User: The target is a bacterial HTH cro/C1-type domain-containing protein: MQAKDKKQEFIQAFGRVIKKLREESKRSARSISYEINLSKTTLLLAETGKLDPQITTFCKISEAFYIPPDKLLKMVYEELPKDWTIVD

The starting nanobody, numbered sequentially along the chain, is: QVQLQESGGGLVQAGGSLRLSCAASGRTDSIHAMGWFRQAPGKEREFVATIIWIGGFTYYTDSVKGRFTISRDNAKNTVYLQMNSLKPDDTAVYYCAAGGRIGYRFSREDYYAYWGQGTQVTVSS

This is the structural model for those sequences.
């Protein structure tokens, strides 16, 4: 029986959400990363599902898009299947 | 250089409805939030509602939740405040505000760079 990679599913959902937000904002990854003191590479890795961000990085990204961090987290769960959980 | 023009204010009896509009003109490409504040006589100006361009998220002060709805048109530079079940306590000058800083402190006045001149809303008992 193969174990689900719940961590990767979450990171990919997060990446999809923030990529959509950045494209909608019409701001470059360089501009956003500069404003929140992240490298452009870090932001692009997050958008492509290759970064598990520290909680403070999550909050910085949320604030770059004018969103309270709790709402960003809700958007990530809306990108996951209904009743998805990280622990099970 | 953004200019904001409010309209739709007026006199209405308690329980009634009004719809405020705010049109933004000028260099609007930097606007990512627009909202409404109000100032009753003898009181400080207070946050009412805001809408964020990204995601269309809306936020309300508690006293108007369920009664007021903020929205924007798909043409992008006009926001509306639908005010239902109006009470005398809603009497105020309503100001449109636009712009915003990075972050989510949209209930603060210093979040917004541009302000309209206000429209009077009077709710009689």
């Amino acid at each position: 029986m193969q174990a689900k990679d719940k961590k990767q599913e979450f990171i990919q959902a997060f990446g999809r959400v923030i990529k959509k937000l950045r494209e909608e904002s019409k701001r470059s990854a360089r501009s956003i990363s500069y404003e929140i003191n992240l490298s452009k590479t870090t932001l692009l890795l997050a958008e492509t599902g290759k970064l598990d961000p520290q909680i403070t990085t999550f909050c910085k990204i949320s604030e770059a898009f004018y969103i309270p961090p709790d709402k960003l987290l809700k958007m990530v769960y809306e990108e996951l299947p209904k009743d998805w959980t990280i622990v099970d | 250089q953004v200019q904001l023009q409010e309209s739709g204010g007026g006199l209405v009896q308690a329980g009634g409805s009004l719809r405020l509009s705010c049109a933004a003109s000028g260099r609007t490409d930097s606007i990512h939030a627009m909202g409404w504040f109000r100032q009753a006589p003898g009181k400080e100006r207070e946050f009412v509602a805001t809408i964020i361009w990204i995601g269309g998220f809306t936020y309300y002060t508690d006293s108007v939740k369920g009664r007021f709805t903020i929205s924007r048109d798909n043409a992008k530079n006009t926001v509306y405040l639908q005010m239902n079940s109006l009470k005398p306590d809603d009497t105020a000058v309503y100001y449109c505000a636009a712009g915003g800083r990075i972050g989510y402190r949209f209930s603060r006045e210093d979040y917004y760079a541009y302000w309209g001149q206000g429209t009077q809303v009077t709710v009689s008992s």

Advisor: All structures and binding effects here are computed predictions, not measurements.

User: The first trial is p.Gly103Leu in the binder's CDR3, where glycine hydrogen-bonds backbone to backbone with target Glu63. Is it a predicted upgrade?

Advisor: No, a downgrade. The variant has no reliable pose. Such a close backbone approach may leave little room for a side chain.

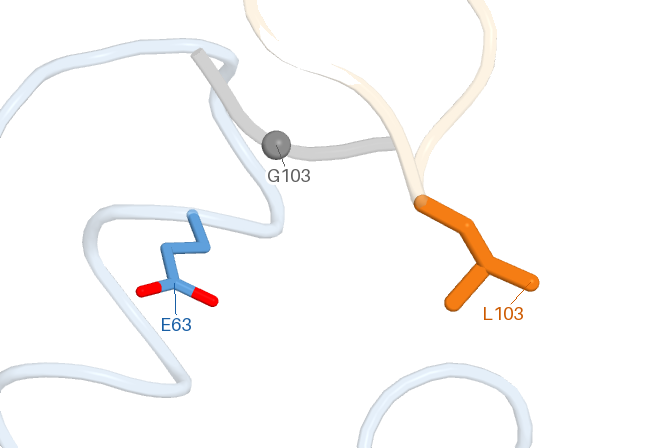
Close-up of p.Gly103Leu overlaid on the earlier pose near Glu63, with the old side chain gray, the new orange and target residues blue. The close-ups each come from a single predicted structure, whose polar contacts are dashed; a bond that most other predictions lack is treated as absent in the text.

User: CDR3 Tyr104 lies against target Glu63, Ile67, Pro68 and Pro69. Is p.Tyr104Asn predicted to bind more strongly than the baseline?

Advisor: No, more weakly, with no dependable placement. A polar amide may suit this largely nonpolar patch poorly.

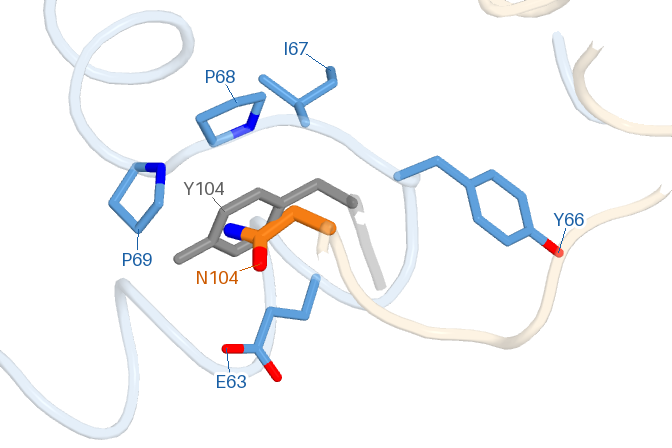
p.Tyr104Asn near target Glu63 and Tyr66 through Pro69.

User: CDR1 His32 touches and hydrogen-bonds to target Tyr66. Does p.His32Tyr weaken or strengthen the modelled association?

Advisor: It weakens it, leaving the pose uncertain. The longer side chain may not fit where histidine does.

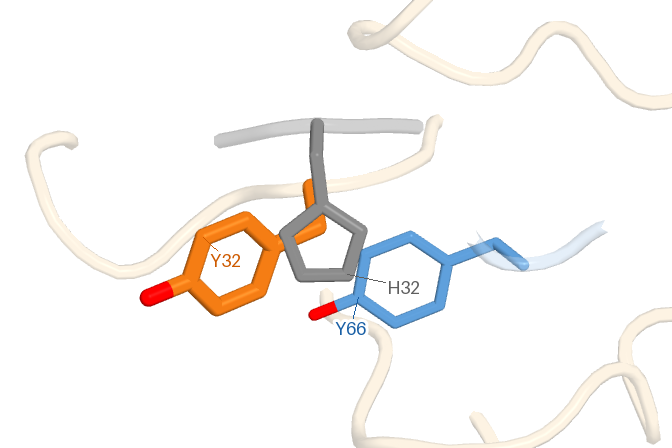
p.His32Tyr beside target Tyr66.

User: Next is p.Tyr59Ile + p.Gly103Trp. CDR2 Tyr59 rests on target Pro68 and Lys71, and Gly103 bonds to Glu63. Is the binder likely to be stickier?

Advisor: No, it is predicted to be less sticky, with no trustworthy pose. Tryptophan may crowd the backbone contact, but this pair cannot separate the changes.

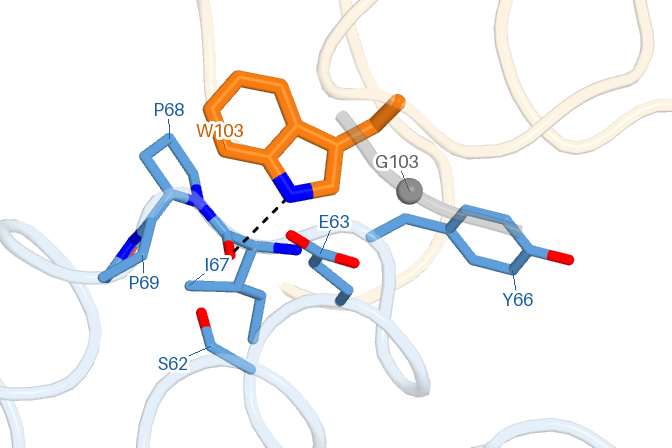
p.Gly103Trp near target Ser62, Glu63 and Tyr66 through Pro69.

User: In CDR3, Ile102 meets target Glu35 and Ala64, and Phe106 meets Pro68. Is p.Ile102Phe + p.Phe106Gly an upgrade?

Advisor: No, a predicted downgrade, without a convincing pose. Added bulk at 102 or lost packing at 106 could be responsible.

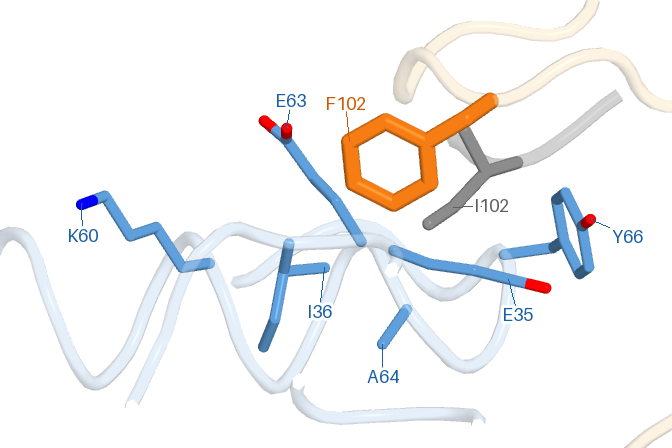
p.Ile102Phe near target Glu35, Ile36, Glu63 and Ala64.

User: Does p.Ile102Trp + p.Gly103Asp, replacing the binder's contacts with target Glu35, Ala64 and Glu63, give a stronger binder?

Advisor: No, a weaker one in the prediction, with no settled position. Tryptophan may be too large, and aspartate brings negative charge toward Glu63.

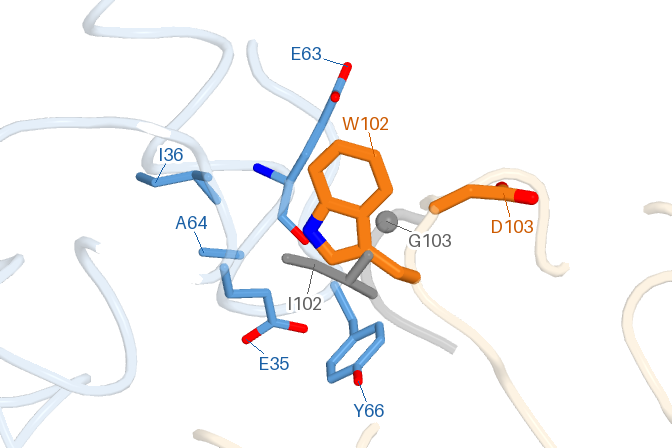
p.Ile102Trp + p.Gly103Asp near target Glu35, Glu63 and Ala64.

User: p.Tyr104Gly removes the ring lying on target Glu63 and Ile67 through Pro69. Does it weaken or strengthen the association?

Advisor: Neither, by prediction, so the baseline stays. Gly104 makes no lasting contact. Binder Ile54 trades target Ser25 and Tyr66 for Ile67, binder Ile102 gains Tyr66, and binder Gly55 loses its bond to Glu24. These shifts may compensate. Asparagine's result therefore seems to involve more than the missing ring.

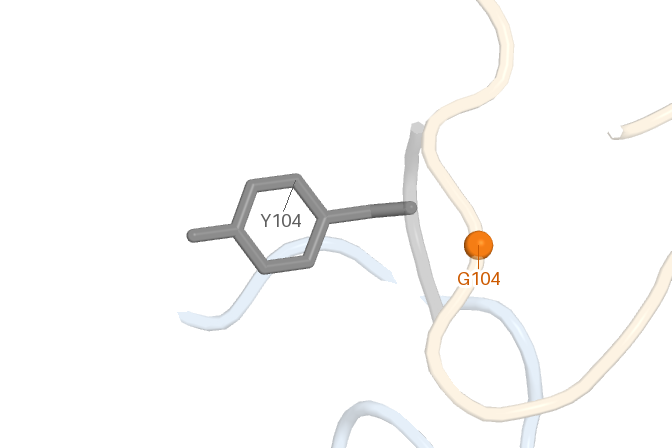
p.Tyr104Gly with the old binder overlaid on the new pose, and no target residue close enough to draw.

User: Consider p.Gly55Pro + p.Tyr104Phe. The backbone of CDR2 Gly55 hydrogen-bonds to target Glu24, and Tyr104 covers the Pro68 patch. Is the binder likely stickier?

Advisor: No, predicted stickiness is about unchanged, and neither change is kept. Phe104 retains tyrosine's contacts, suggesting the hydroxyl is dispensable. Pro55 gives up the bond and touches target Leu21. Binder Ile54 loses Leu21 and Tyr66, while Ile102 gains Glu63.

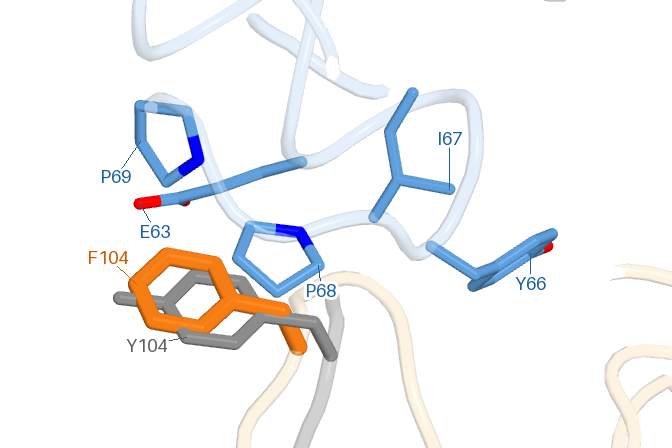
p.Tyr104Phe near target Glu63 and Tyr66 through Pro69.

User: Is p.Tyr59Ile alone, replacing the ring against target Pro68 and Lys71, an upgrade?

Advisor: No, a computed downgrade, and the pose is unreliable. A shorter, branched side chain probably cannot replace the flat ring. This change could suffice to explain the earlier result with p.Gly103Trp.

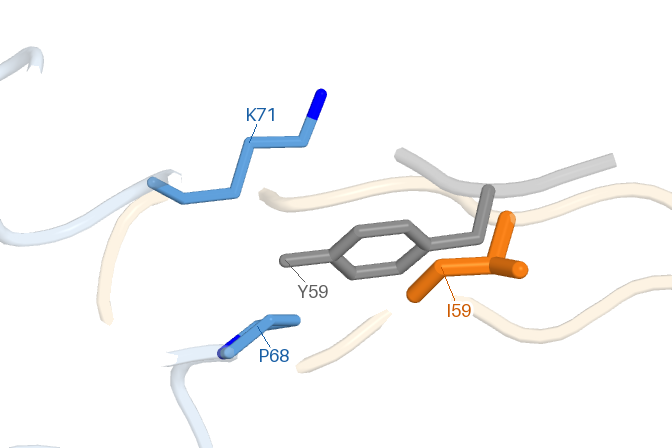
p.Tyr59Ile near target Pro68 and Lys71.

User: Ile102 touches target Glu35 and Ala64, and Tyr104 the Pro68 patch. Is p.Ile102Pro + p.Tyr104Trp a stronger binder than the baseline?

Advisor: No, it is predicted to be weaker, with no clear placement. Tryptophan may overfill the patch, though neither change is isolated.

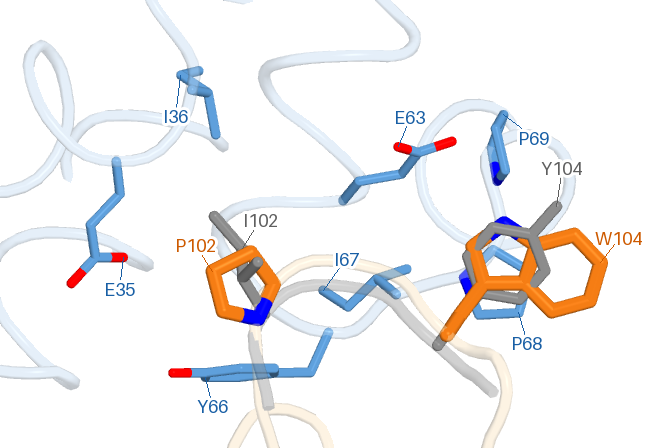
p.Ile102Pro + p.Tyr104Trp near target Glu35, Ile36, Glu63 and Pro68.

User: Does p.Ile102Leu + p.Phe106Leu, at the contacts with target Glu35, Ala64 and Pro68, weaken or strengthen the association?

Advisor: It does neither in the model, so the baseline stands. Leu102 touches target Glu35 and Tyr66, and Leu106 keeps Pro68. Binder Gly103 and Tyr104 lose Glu63, and Ile54 loses Tyr66. Retaining nonpolar side chains may be enough to absorb those losses.

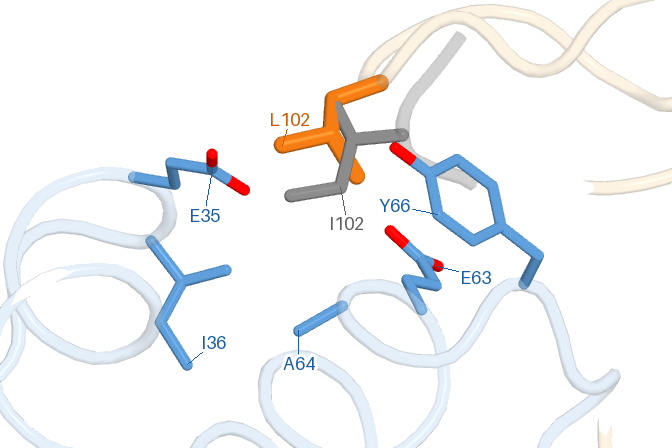
p.Ile102Leu near target Glu35, Ala64 and Tyr66.

User: Is p.Ile102Glu, at that same contact with target Glu35 and Ala64, likely to make the binder stickier?

Advisor: No, less sticky is the prediction, with no credible pose. Repulsion from target Glu35 and nearby Glu63 is a plausible cause.

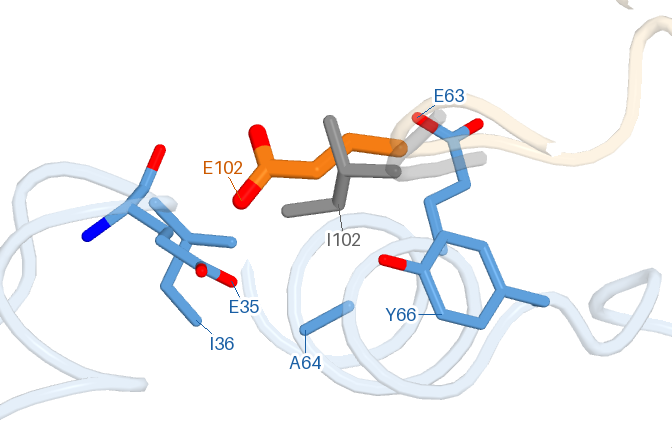
p.Ile102Glu near target Glu35, Glu63 and Ala64.

User: CDR1 Ala33 has no consistent target contact, and Gly55 bonds through its backbone to target Glu24. Is p.Ala33Tyr + p.Gly55Leu an upgrade?

Advisor: Yes, a large predicted upgrade, and the new baseline. Tyr33 packs against target Tyr66, and Leu55 against Glu24. Binder Phe106 also reaches Tyr66, and Tyr59 hydrogen-bonds to its backbone. Binder His32 loses its hydrogen bond, Ile54 loses Leu21, and Tyr59 loses Lys71. Enclosing Tyr66 more fully may drive the gain, but neither change can take the credit alone.

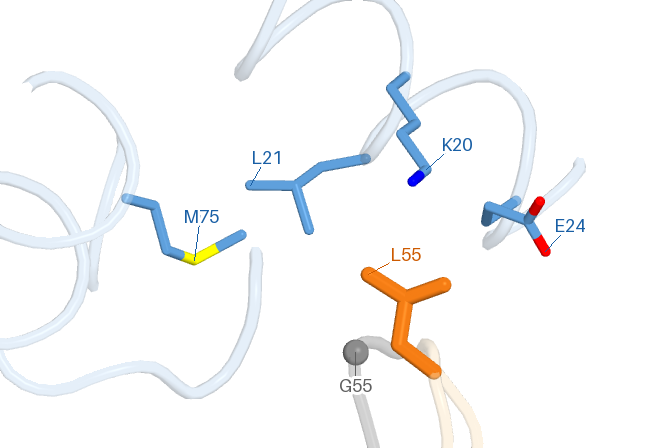
p.Gly55Leu near target Lys20, Leu21, Glu24 and Met75.

User: CDR2 Ile54 now touches target Ser25, Phe65 and Tyr66, and Ile102 touches Glu35 and Ala64. Is p.Ile54Leu + p.Ile102Pro stronger than this baseline?

Advisor: Yes, it is predicted to be stronger, and both changes carry forward. Leu54 meets target Glu24, Ser25 and Phe65, and Pro102 meets Glu35 and Ile36, while binder Phe57 loses Met75. Leucine may fit the helical surface better, and proline may steady CDR3. Proline's earlier poor showing could thus reflect Trp104 or the different background.

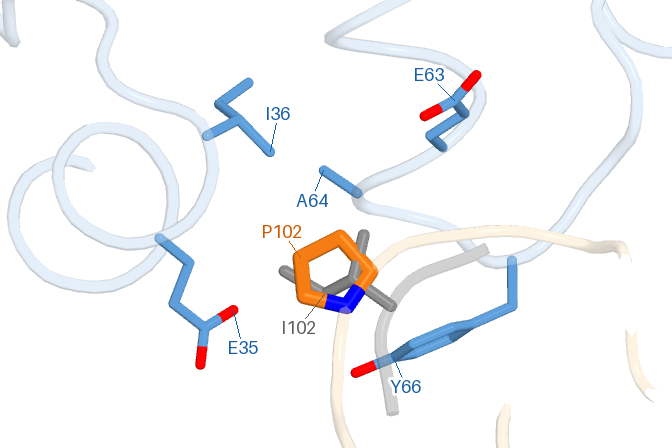
p.Ile102Pro near target Glu35, Ile36 and Ala64.

User: CDR2 Ile52 sits against target Tyr66. Does p.Ile52Val weaken or strengthen the association?

Advisor: It strengthens the predicted association and joins the baseline. Val52 still touches Tyr66, so the contacts do not explain the gain. A smaller side chain may ease crowding around that ring.

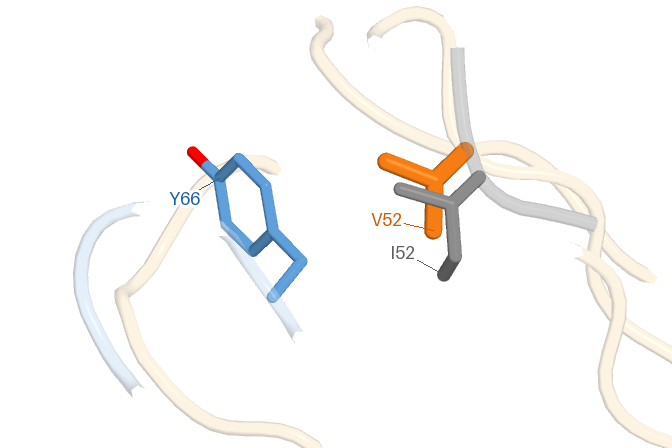
p.Ile52Val beside target Tyr66.

User: Leu54 contacts target Glu24, Ser25 and Phe65, and Pro102 contacts Glu35 and Ile36. Is p.Leu54Ile + p.Pro102Leu likely to make the binder stickier?

Advisor: No, it is expected to be less sticky, so the baseline stays. Ile54 adds target Leu21, and Leu102 touches Glu35, Ala64 and Tyr66. Binder His32 hydrogen-bonds to Arg27, and Phe57 gains Leu21 and Met75. The broader contacts do not explain the decline, which may reflect lost loop rigidity or a poorer fit at 54.

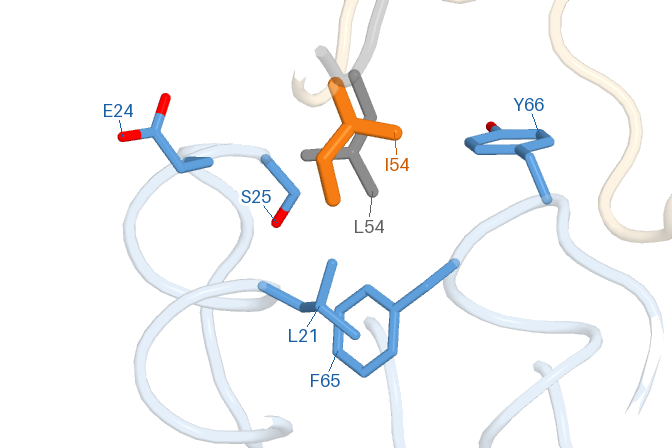
p.Leu54Ile near target Leu21, Glu24, Ser25 and Phe65.

User: Which design is best overall?

Advisor: The one carrying p.Ala33Tyr + p.Ile52Val + p.Ile54Leu + p.Gly55Leu + p.Ile102Pro, predicted to bind far better than the start and with a confidently modelled interface: QVQLQESGGGLVQAGGSLRLSCAASGRTDSIHYMGWFRQAPGKEREFVATIVWLLGFTYYTDSVKGRFTISRDNAKNTVYLQMNSLKPDDTAVYYCAAGGRPGYRFSREDYYAYWGQGTQVTVSS

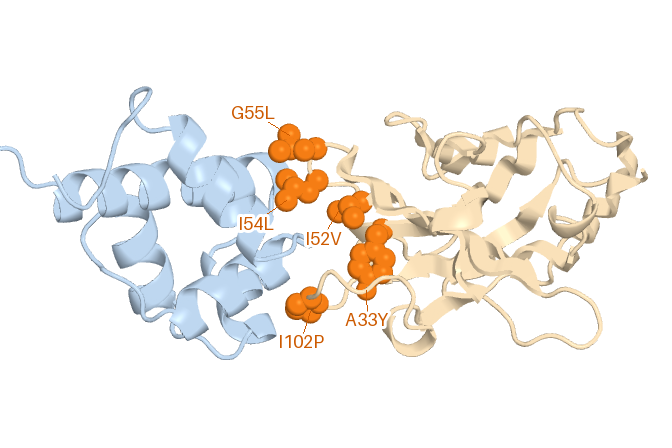
The final complex, with the target pale blue, the binder pale orange and changed side chains as orange spheres.

User: What does this target want from a binder?

Advisor: The predictions favor surrounding the target's loop residue Tyr66. Binder His32, Tyr33, Phe106 and a compact Val52 pack around it, Tyr59 hydrogen-bonds to its backbone, and the Gly100 backbone also bonds to it.

On the neighboring helices, they favor leucines at binder 54 and 55 around target Glu24, and proline at 102 against Glu35 and Ile36, though each arrives with a partner change. Binder Phe57 covers target Ile67 and Lys71, and Gly103 lets the backbone meet Glu63. Binder Tyr104 covers Ile67 through Pro69, although glycine is tolerated there, as is phenylalanine alongside Pro55.

The predictions disfavor glutamate at binder 102, leucine at 103, asparagine at 104, tyrosine at 32 and isoleucine at 59. Aromatics at 102, tryptophan at 103 or 104, aspartate at 103 and glycine at 106 are also suspect, on evidence from paired changes only. Close, largely nonpolar fit appears to matter more than simply touching more of the target.